# Designing a minibinder for an M42 peptidase

The target is Peptidase M42 from Bacillota, a member of a family of metal-dependent peptidases. The sequence used here may be a single domain of the protein.

Target sequence: MRMENLLREMALIPALAGAEQKMAAYMEKKFKEIGYETTIDTFGNCIARVNGTDSKAPTIMVFGHMDQLGFMVRRIDPDGFIRLERLGGIPEKVLPATPVQIQTENGEMIDGLIGVKSHHVTPAEEKYKVDTYMNLYVDIGATSREQVAALGIEVGAPVVYKPNFVKLQGTRAYGTSFDNRVACAIVIDMAYRLKENPPEATVYLVGSVQEEYNLRGAMMAARIVKPDIAIALDVNIDGLTPDMAGKNDVKMGNGPVMSMYNFHGRGTLNGTIPHPGMVKLVKQVAEREKINLQRSASIGGLTDLAYVQLEGTGVVGIDIGTPARYTHSPVELCDIKDVELTSDLVMSVVYEIKAETKFER

The site centers on an exposed strand of the target, flanked by loops and a helix. An 84-residue minibinder pairs its second strand with that edge and rests neighboring strands on the surface alongside.

Starting binder: GKEAVKKEFERQGFEAELLNLQNYDDDDDDEDDAIYLDLVIYATKKKTDDVYLIVVYEQRGKLHVEIHKYIRGNYWEIIAAFTV

The predicted pose of the binder on its target:
């Protein structure tokens, strides 16, 4: 119940990379209402401190990114149509006829949609082609560039999918921005639970920024926090849809996912392999708590941990993910039970970390 | 199969685990240069507690094997790499 409500609220908050202010304000409000010392840094990361009962225990940073995929206004045409620049990996075939919102200079959201040719005027050679985002346009009902400017929309204005959240059968839901609002929901759920029962280790709970723009915000938060241990929360692509045969073995409905190996190999040579001691700790906790823990190896994608792990002289880090479907589209899908189990796992990991917890150098 | 490889590692004195694979495509890669994971084993040698990752992947129609050994801290070393 709490997790579903948190996810519903967060899925409806627009926060493009570099424009996360509304999500940061939401998380800051929650943290302060619960009673934590909370700051928003220069980059916009929202950082709450949970005081541990033992100052000799390692410090922990648990984080998930607040930003979502979307666009910026690239150009405003004389007749009021708006052109887009992509921010992150967006599946172009879902964009025509997609409702969007544009953020004005005052932070208000203006409804629009990405246009598509009528079936009646689509030439045969175009019928099965996917246009690049460069050829797409947003229609807000304006008929001149001056009308668009009068609304406070300029080049660089954030554009996101129109927010939505819909409950499905069982414990599943679809909506916008489950990548990575599921992680933000876990962070807030943990904030409530850690207030009721303080950990031995001091924990920094972080909503981070600009993950979808080259993994930037979380490494700045790590520079500020200087954690001994980092737990990065994100989503993992589900392998059970008909079109994923043979590519992914991660299963929605089967609980949280611990990454054992990832390598980008798709534009960077970056990746992560977690400390074996941290792997052992998480596996032991999952077994004790009877939480089914999927263990994955991935190629072609990264999380914030790739850079957070490198901070200072090295941070002992682990990726813990939640299975998700249709990521980076306007209609992502998750099983809220998996999100709850992920929170339960990470809570138990946090409580397991004490002054005597050591990782070999 | 995959389970037989795991059992052979166990017979050789390892605690071995088959990992769930996640293969993502990326528009930035040349289609011919794309890497796809075929098999990944996380293995701990019982006698020494040495930790290994055995990574098998396909690239350009060839099957590649990398053996990573945990050394210390966050450092892993590739101790073998070959094609099949």
């Amino acid at each position: 119940m709490r997790m579903e409500n948190l996810l519903r609220e967060m899925a409806l908050i627009p926060a493009l990379a570099g424009a996360e202010q509304k999500m940061a304000a939401y998380m800051e409000k929650k943290f302060k209402e619960i009673g934590y010392e909370t700051t928003i840094d220069t980059f916009g990361n929202c950082i709450a401190r949970v005081n541990g009962t033992d100052s000799k225990a390692p410090t922990i940073m648990v984080f998930g990114h607040m930003d979502q995929l979307g666009f910026m206004v690239r150009r405003i045409d004389p007749d009021g149509f708006i052109r887009l620049e992509r921010l992150g990996g967006i599946p172009e075939k879902v964009l025509p006829a997609t409702p969007v919102q544009i953020q004005t200079e005052n932070g208000e959201m203006i409804d629009g949609l990405i246009g598509v040719k009528s079936h009646h005027v689509t030439p045969a050679e175009e019928k099965y082609k996917v246009d690049t985002y460069m050829n797409l346009y947003v229609d807000i009902g304006a008929t001149s560039r001056e009308q668009v400017a009068a609304l406070g929309i300029e080049v660089g204005a954030p554009v996101v999918y129109k927010p939505n959240f819909v409950k499905l059968q069982g414990t599943r839901a679809y909506g916008t921005s489950f990548d990575n609002r599921v992680a933000c929901a876990i962070v807030i759920d943990m904030a409530y639970r850690l207030k009721e029962n303080p950990p031995e280790a001091t924990v920094y709970l972080v909503g981070s920024v600009q993950e979808e723009y080259n993994l930037r915000g979380a490494m700045m938060a790590a520079r500020i926090v200087k954690p001994d241990i980092a737990i990065a929360l994100d989503v993992n692509i589900d392998g059970l849809t008909p079109d994923m045969a043979g590519k992914n073995d991660v299963k929605m409905g089967n609980g949280p996912v611990m990454s054992m190996y990832n390598f980008h190999g798709r534009g960077t040579l970056n990746g992560t392999i977690p400390h074996p001691g941290m792997v052992k700790l998480v596996k032991q906790v999952a077994e004790r708590e009877k939480i089914n823990l999927q263990r994955s190896a991935s190629i072609g994608g990264l999380t914030d941990l790739a850079y957070v792990q490198l901070e200072g002289t090295g941070v002992v880090g682990i990726d813990i993910g939640t299975p998700a479907r249709y990521t980076h589209s306007p209609v992502e899908l998750c099983d809220i039970k998996d999100v709850e189990l992920t929170s339960d796992l990470v809570m138990s990991v946090v409580y397991e970390i004490k002054a005597e917890t050591k990782f070999e150098r | 199969g995959k389970e037989a490889v795991k059992k052979e590692f166990e017979r050789q004195g390892f605690e071995a685990e088959l990992l769930n694979l996640q293969n993502y495509d990326d528009d930035d890669d040349d289609e011919d240069d794309a890497i796809y994971l075929d098999l990944v084993i996380y293995a701990t040698k019982k006698k020494t507690d040495d930790v290994y990752l055995i990574v098998v992947y396909e690239q350009r129609g060839k099957l590649h094997v990398e053996i990573h050994k945990y050394i210390r801290g966050n450092y892993w070393e590739i101790i073998a790499a070959f094609t099949v």

All structures and binding effects here are computed predictions, not experimental measurements. Each candidate is built from, and compared with, the best design so far, called the parent.

## 1. L19P/L37Q

Binder L19, just before the pairing strand, packs against target M260, R295, S296 and A297. Binder L37, in the third strand, covers target A297, S298 and I299.

The predicted effect of L19P/L37Q is strongly unfavorable for binding, and the parent stays. No reliable bound arrangement emerges. Proline may distort the approach to the strand, and glutamine may suit a leucine's pocket poorly, but this pair cannot tell us which matters.

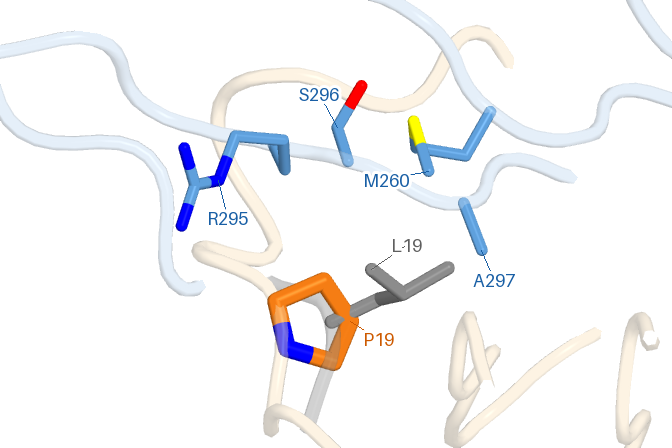
L19P laid onto the parent's pose near target M260, R295, S296 and A297, with the old side chain gray, the new one orange and target residues blue. Dashes in these pictures mark polar contacts in a single prediction; the text follows the consensus of the predictions, so the two can differ.

## 2. N20Q

Binder N20 sits in the pairing strand, touching target D249 and S296 and forming backbone hydrogen bonds with R295 and A297.

The model predicts improved binding for N20Q, which becomes the parent. Q20 keeps the strand pairing and adds hydrogen bonds to target Q294 and to the backbones of D249 and R295. It now packs against D249 and Q294. The extra methylene probably lets the amide reach partners that asparagine cannot.

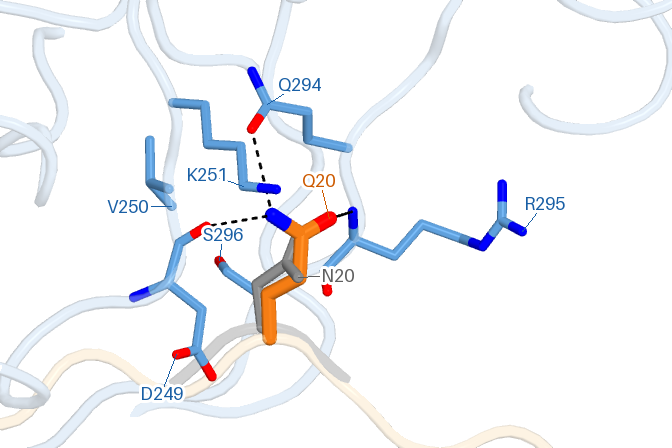
N20Q beside target D249, V250, K251, Q294, R295 and S296.

## 3. N23L

Farther along that strand, binder N23 makes a backbone hydrogen bond with target K247.

Predicted engagement of the target wanes with N23L, so it is dropped. L23 only grazes target K247, N248 and I299, and the backbone bond is gone, although binder Y24 gains packing on target G301. Leucine likely finds too little nonpolar surface beside this polar loop.

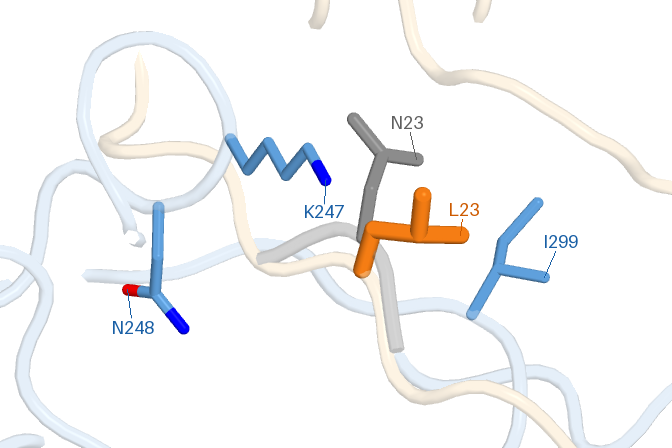
N23L with target K247, N248 and I299.

## 4. D25E

Binder D25, in the loop after the pairing strand, forms a salt bridge with target K247.

For predicted binding, D25E is about neutral, and the parent is kept. E25 loses the bridge and merely brushes target G300, while binder N23 loses its backbone bond to K247. Both links seem dispensable, so losing that backbone bond probably does not explain N23L on its own.

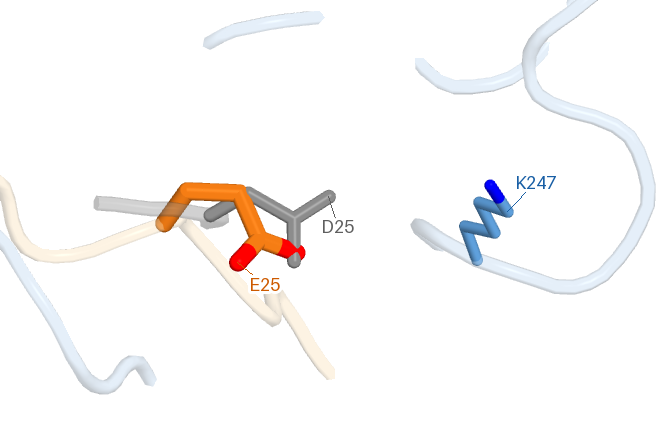
D25E and target K247.

## 5. V51A/N74Y

Binder V51, in the fourth strand, packs against target P276. Binder N74, in a loop, hydrogen-bonds to the backbone of target V315.

Following V51A/N74Y, predicted binding is reduced, and neither replacement is kept. A51 still touches P276, but Y74 gives up the V315 bond for a glancing contact with target R361. Binder Q22 also stops packing on target N236. The smaller side chain, the missing bond or both could be responsible.

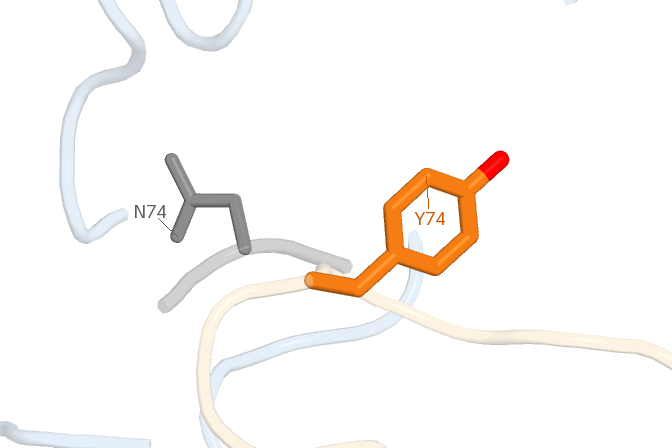
N74Y, with the old binder laid onto the new pose and no target residue close enough to draw.

## 6. I35Q/Y70W

Binder loop residue I35 packs against target I299. Binder Y70, in the fifth strand, hydrogen-bonds to target H275 and rests on P276.

The computed effect of I35Q/Y70W is favorable for binding, and this candidate becomes the parent. Q35 still touches I299, and its backbone bonds to target R266, as I35's did in the starting design. W70 trades its predecessor's hydrogen bond for packing across target H275, P276 and R361.

R361 also gains a salt bridge with binder D50 and hydrogen bonds with the backbones of binder D49 and I71. The broad indole ring may help seat this arginine, though neither replacement is tested alone.

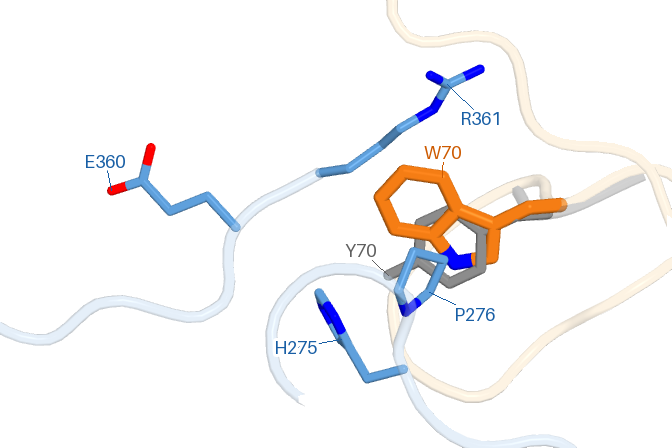
Y70W among target H275, P276, E360 and R361.

## 7. N74Q

This candidate changes only binder N74, whose hydrogen-bond partner is the backbone of target V315.

The model predicts impaired binding for N74Q, and the parent stands. Q74 makes no lasting target contact. Binder I71 and R72 lose their contacts with target R361, and binder L19 loses target S296. New contacts from binder H68 to target I273 and binder W76 to the backbone of target P274 apparently fail to compensate.

Glutamine and tyrosine both lose the V315 bond, suggesting that asparagine's short reach suits this spot.

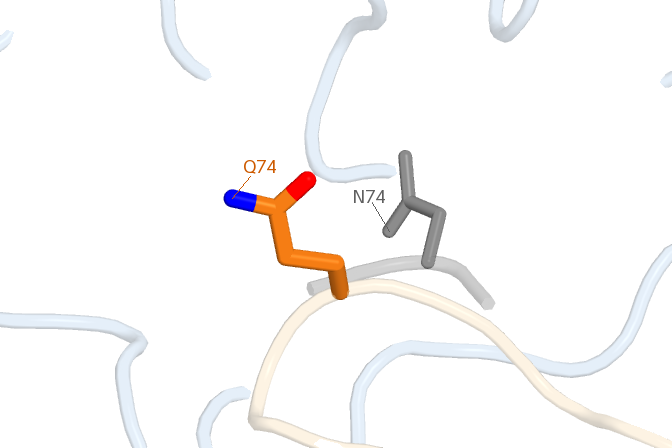
N74Q, with the old binder laid onto the new pose and no target residue near enough to show.

## 8. R72S

Binder R72, in the fifth strand, packs against target R361.

Predicted engagement is essentially unchanged with R72S, which is not adopted. S72 still touches R361, so the long, positive side chain appears unnecessary for that contact.

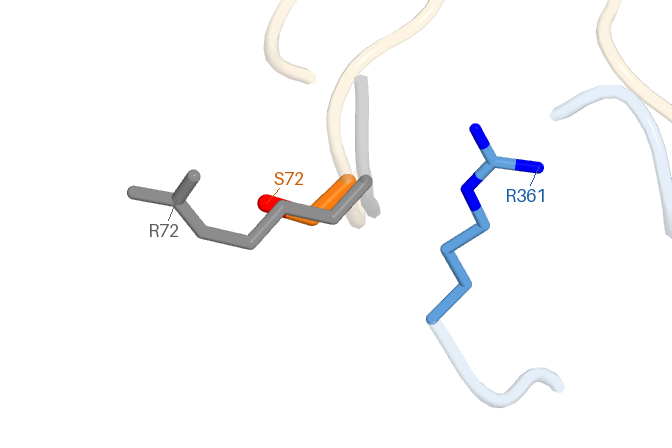
R72S next to target R361.

## 9. D29E

Binder D29, in the acidic loop after the pairing strand, packs against target R266 and forms a salt bridge with it.

For binding, D29E is predicted to be roughly neutral, leaving the parent in place. E29 keeps the packing but loses the bridge. An ion pair on a loop may be worth little when water competes for both charges.

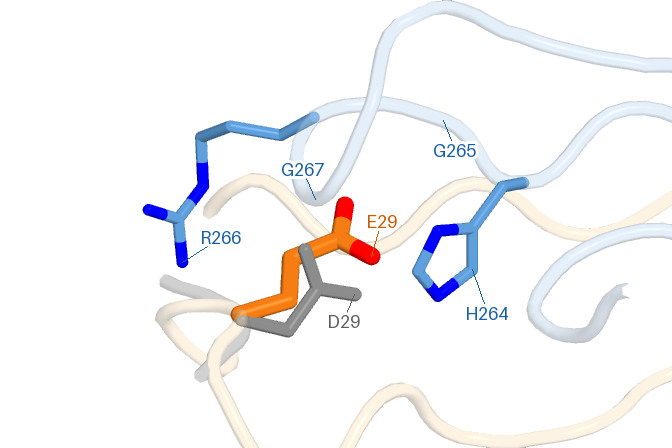
D29E near target H264, G265, R266 and G267.

## 10. D29E/R72S

Here two replacements are combined. In the parent, binder D29 pairs with target R266, and binder R72 touches target R361.

Following D29E/R72S, modelled binding is about the same, and the parent remains. S72 still meets R361. E29 has no persistent target contact, while binder A34 now packs against R266. The loop seems able to rearrange at little cost.

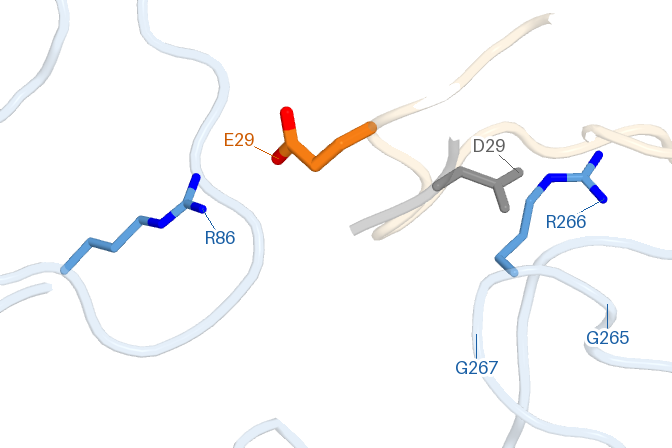
D29E in the double replacement, with target R86, G265, R266 and G267.

## 11. W76I

Binder W76, in the sixth strand, packs against target I273 and P276.

The predicted effect of W76I is severely unfavorable for binding, and it is discarded. The model finds no dependable pose for the complex. Isoleucine is hydrophobic too, but its smaller, branched side chain probably cannot span the same surface. Tryptophan may also support the binder's own fold.

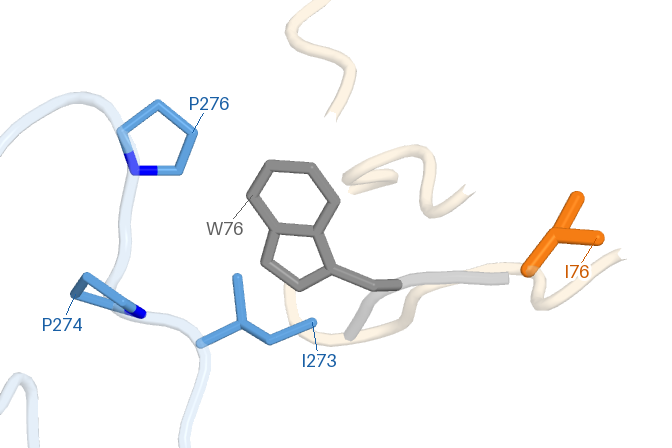
W76I laid onto the parent's pose, beside target I273, P274 and P276.

## 12. D27E/R72S

In the parent, binder D27 in the acidic loop forms a salt bridge with target R86, while binder R72 lies against target R361.

The model predicts little change in binding for D27E/R72S, so the parent is retained. S72 keeps its R361 contact, and E27 has no stable partner on the target. The R86 bridge looks optional.

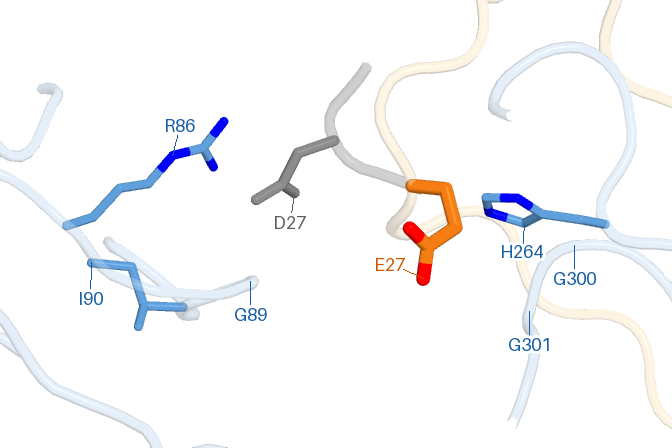
D27E in the double replacement, with target R86, G89, I90, H264, G300 and G301.

## 13. D27E

Now binder D27, the salt-bridge partner of target R86, is lengthened on its own.

Predicted engagement stays about level with D27E, and the parent is again kept. This time E27 holds the bridge to R86. Similar outcomes with and without the bridge suggest that it contributes little.

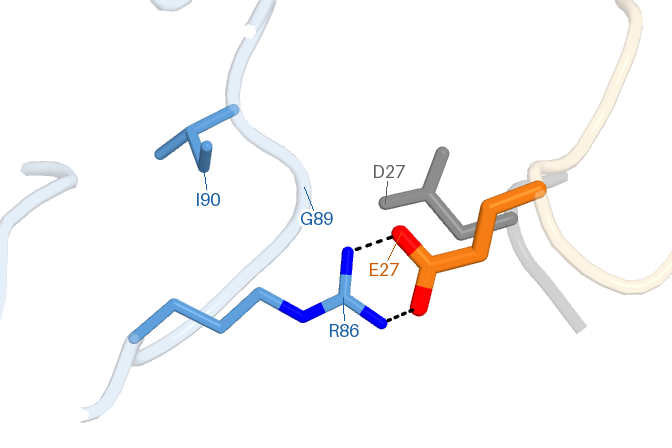
D27E alongside target R86, G89 and I90.

## The best design

Candidate 6 is the overall best, carrying N20Q/I35Q/Y70W. Its modelled interface is confident, and it is predicted to bind far better than the starting design.

Final binder: GKEAVKKEFERQGFEAELLQLQNYDDDDDDEDDAQYLDLVIYATKKKTDDVYLIVVYEQRGKLHVEIHKWIRGNYWEIIAAFTV

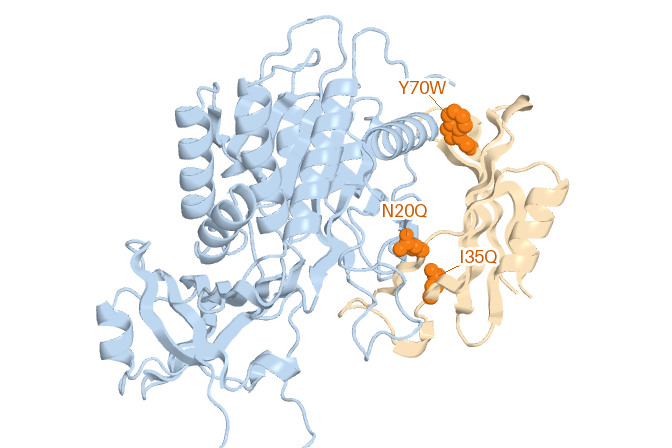
The whole final complex, with the target pale blue, the binder pale orange and side chains that differ from the start as orange spheres.

## What this target wants

The predictions favor a binder strand whose residues Q20, Q22 and Y24 pair through their backbones with target R295, A297 and I299. Glutamine at binder position 20 adds side-chain hydrogen bonds, while asparagine is preferred to leucine at 23.

Beside that strand, the modelled interface is largely nonpolar. Binder L19 and L37 cover the target strand, and V51, L53, W70 and W76 gather around target I273 and P276. Position 76 appears to need a large aromatic ring. W70 is favored together with Q35, and binder position 74 prefers a short amide that can bond to the backbone of target V315.

Avoid isoleucine at binder position 76, glutamine at 74, and the pairs L19P/L37Q and V51A/N74Y. Swapping aspartate for glutamate at binder positions 25, 27 or 29, or arginine for serine at 72, makes little predicted difference.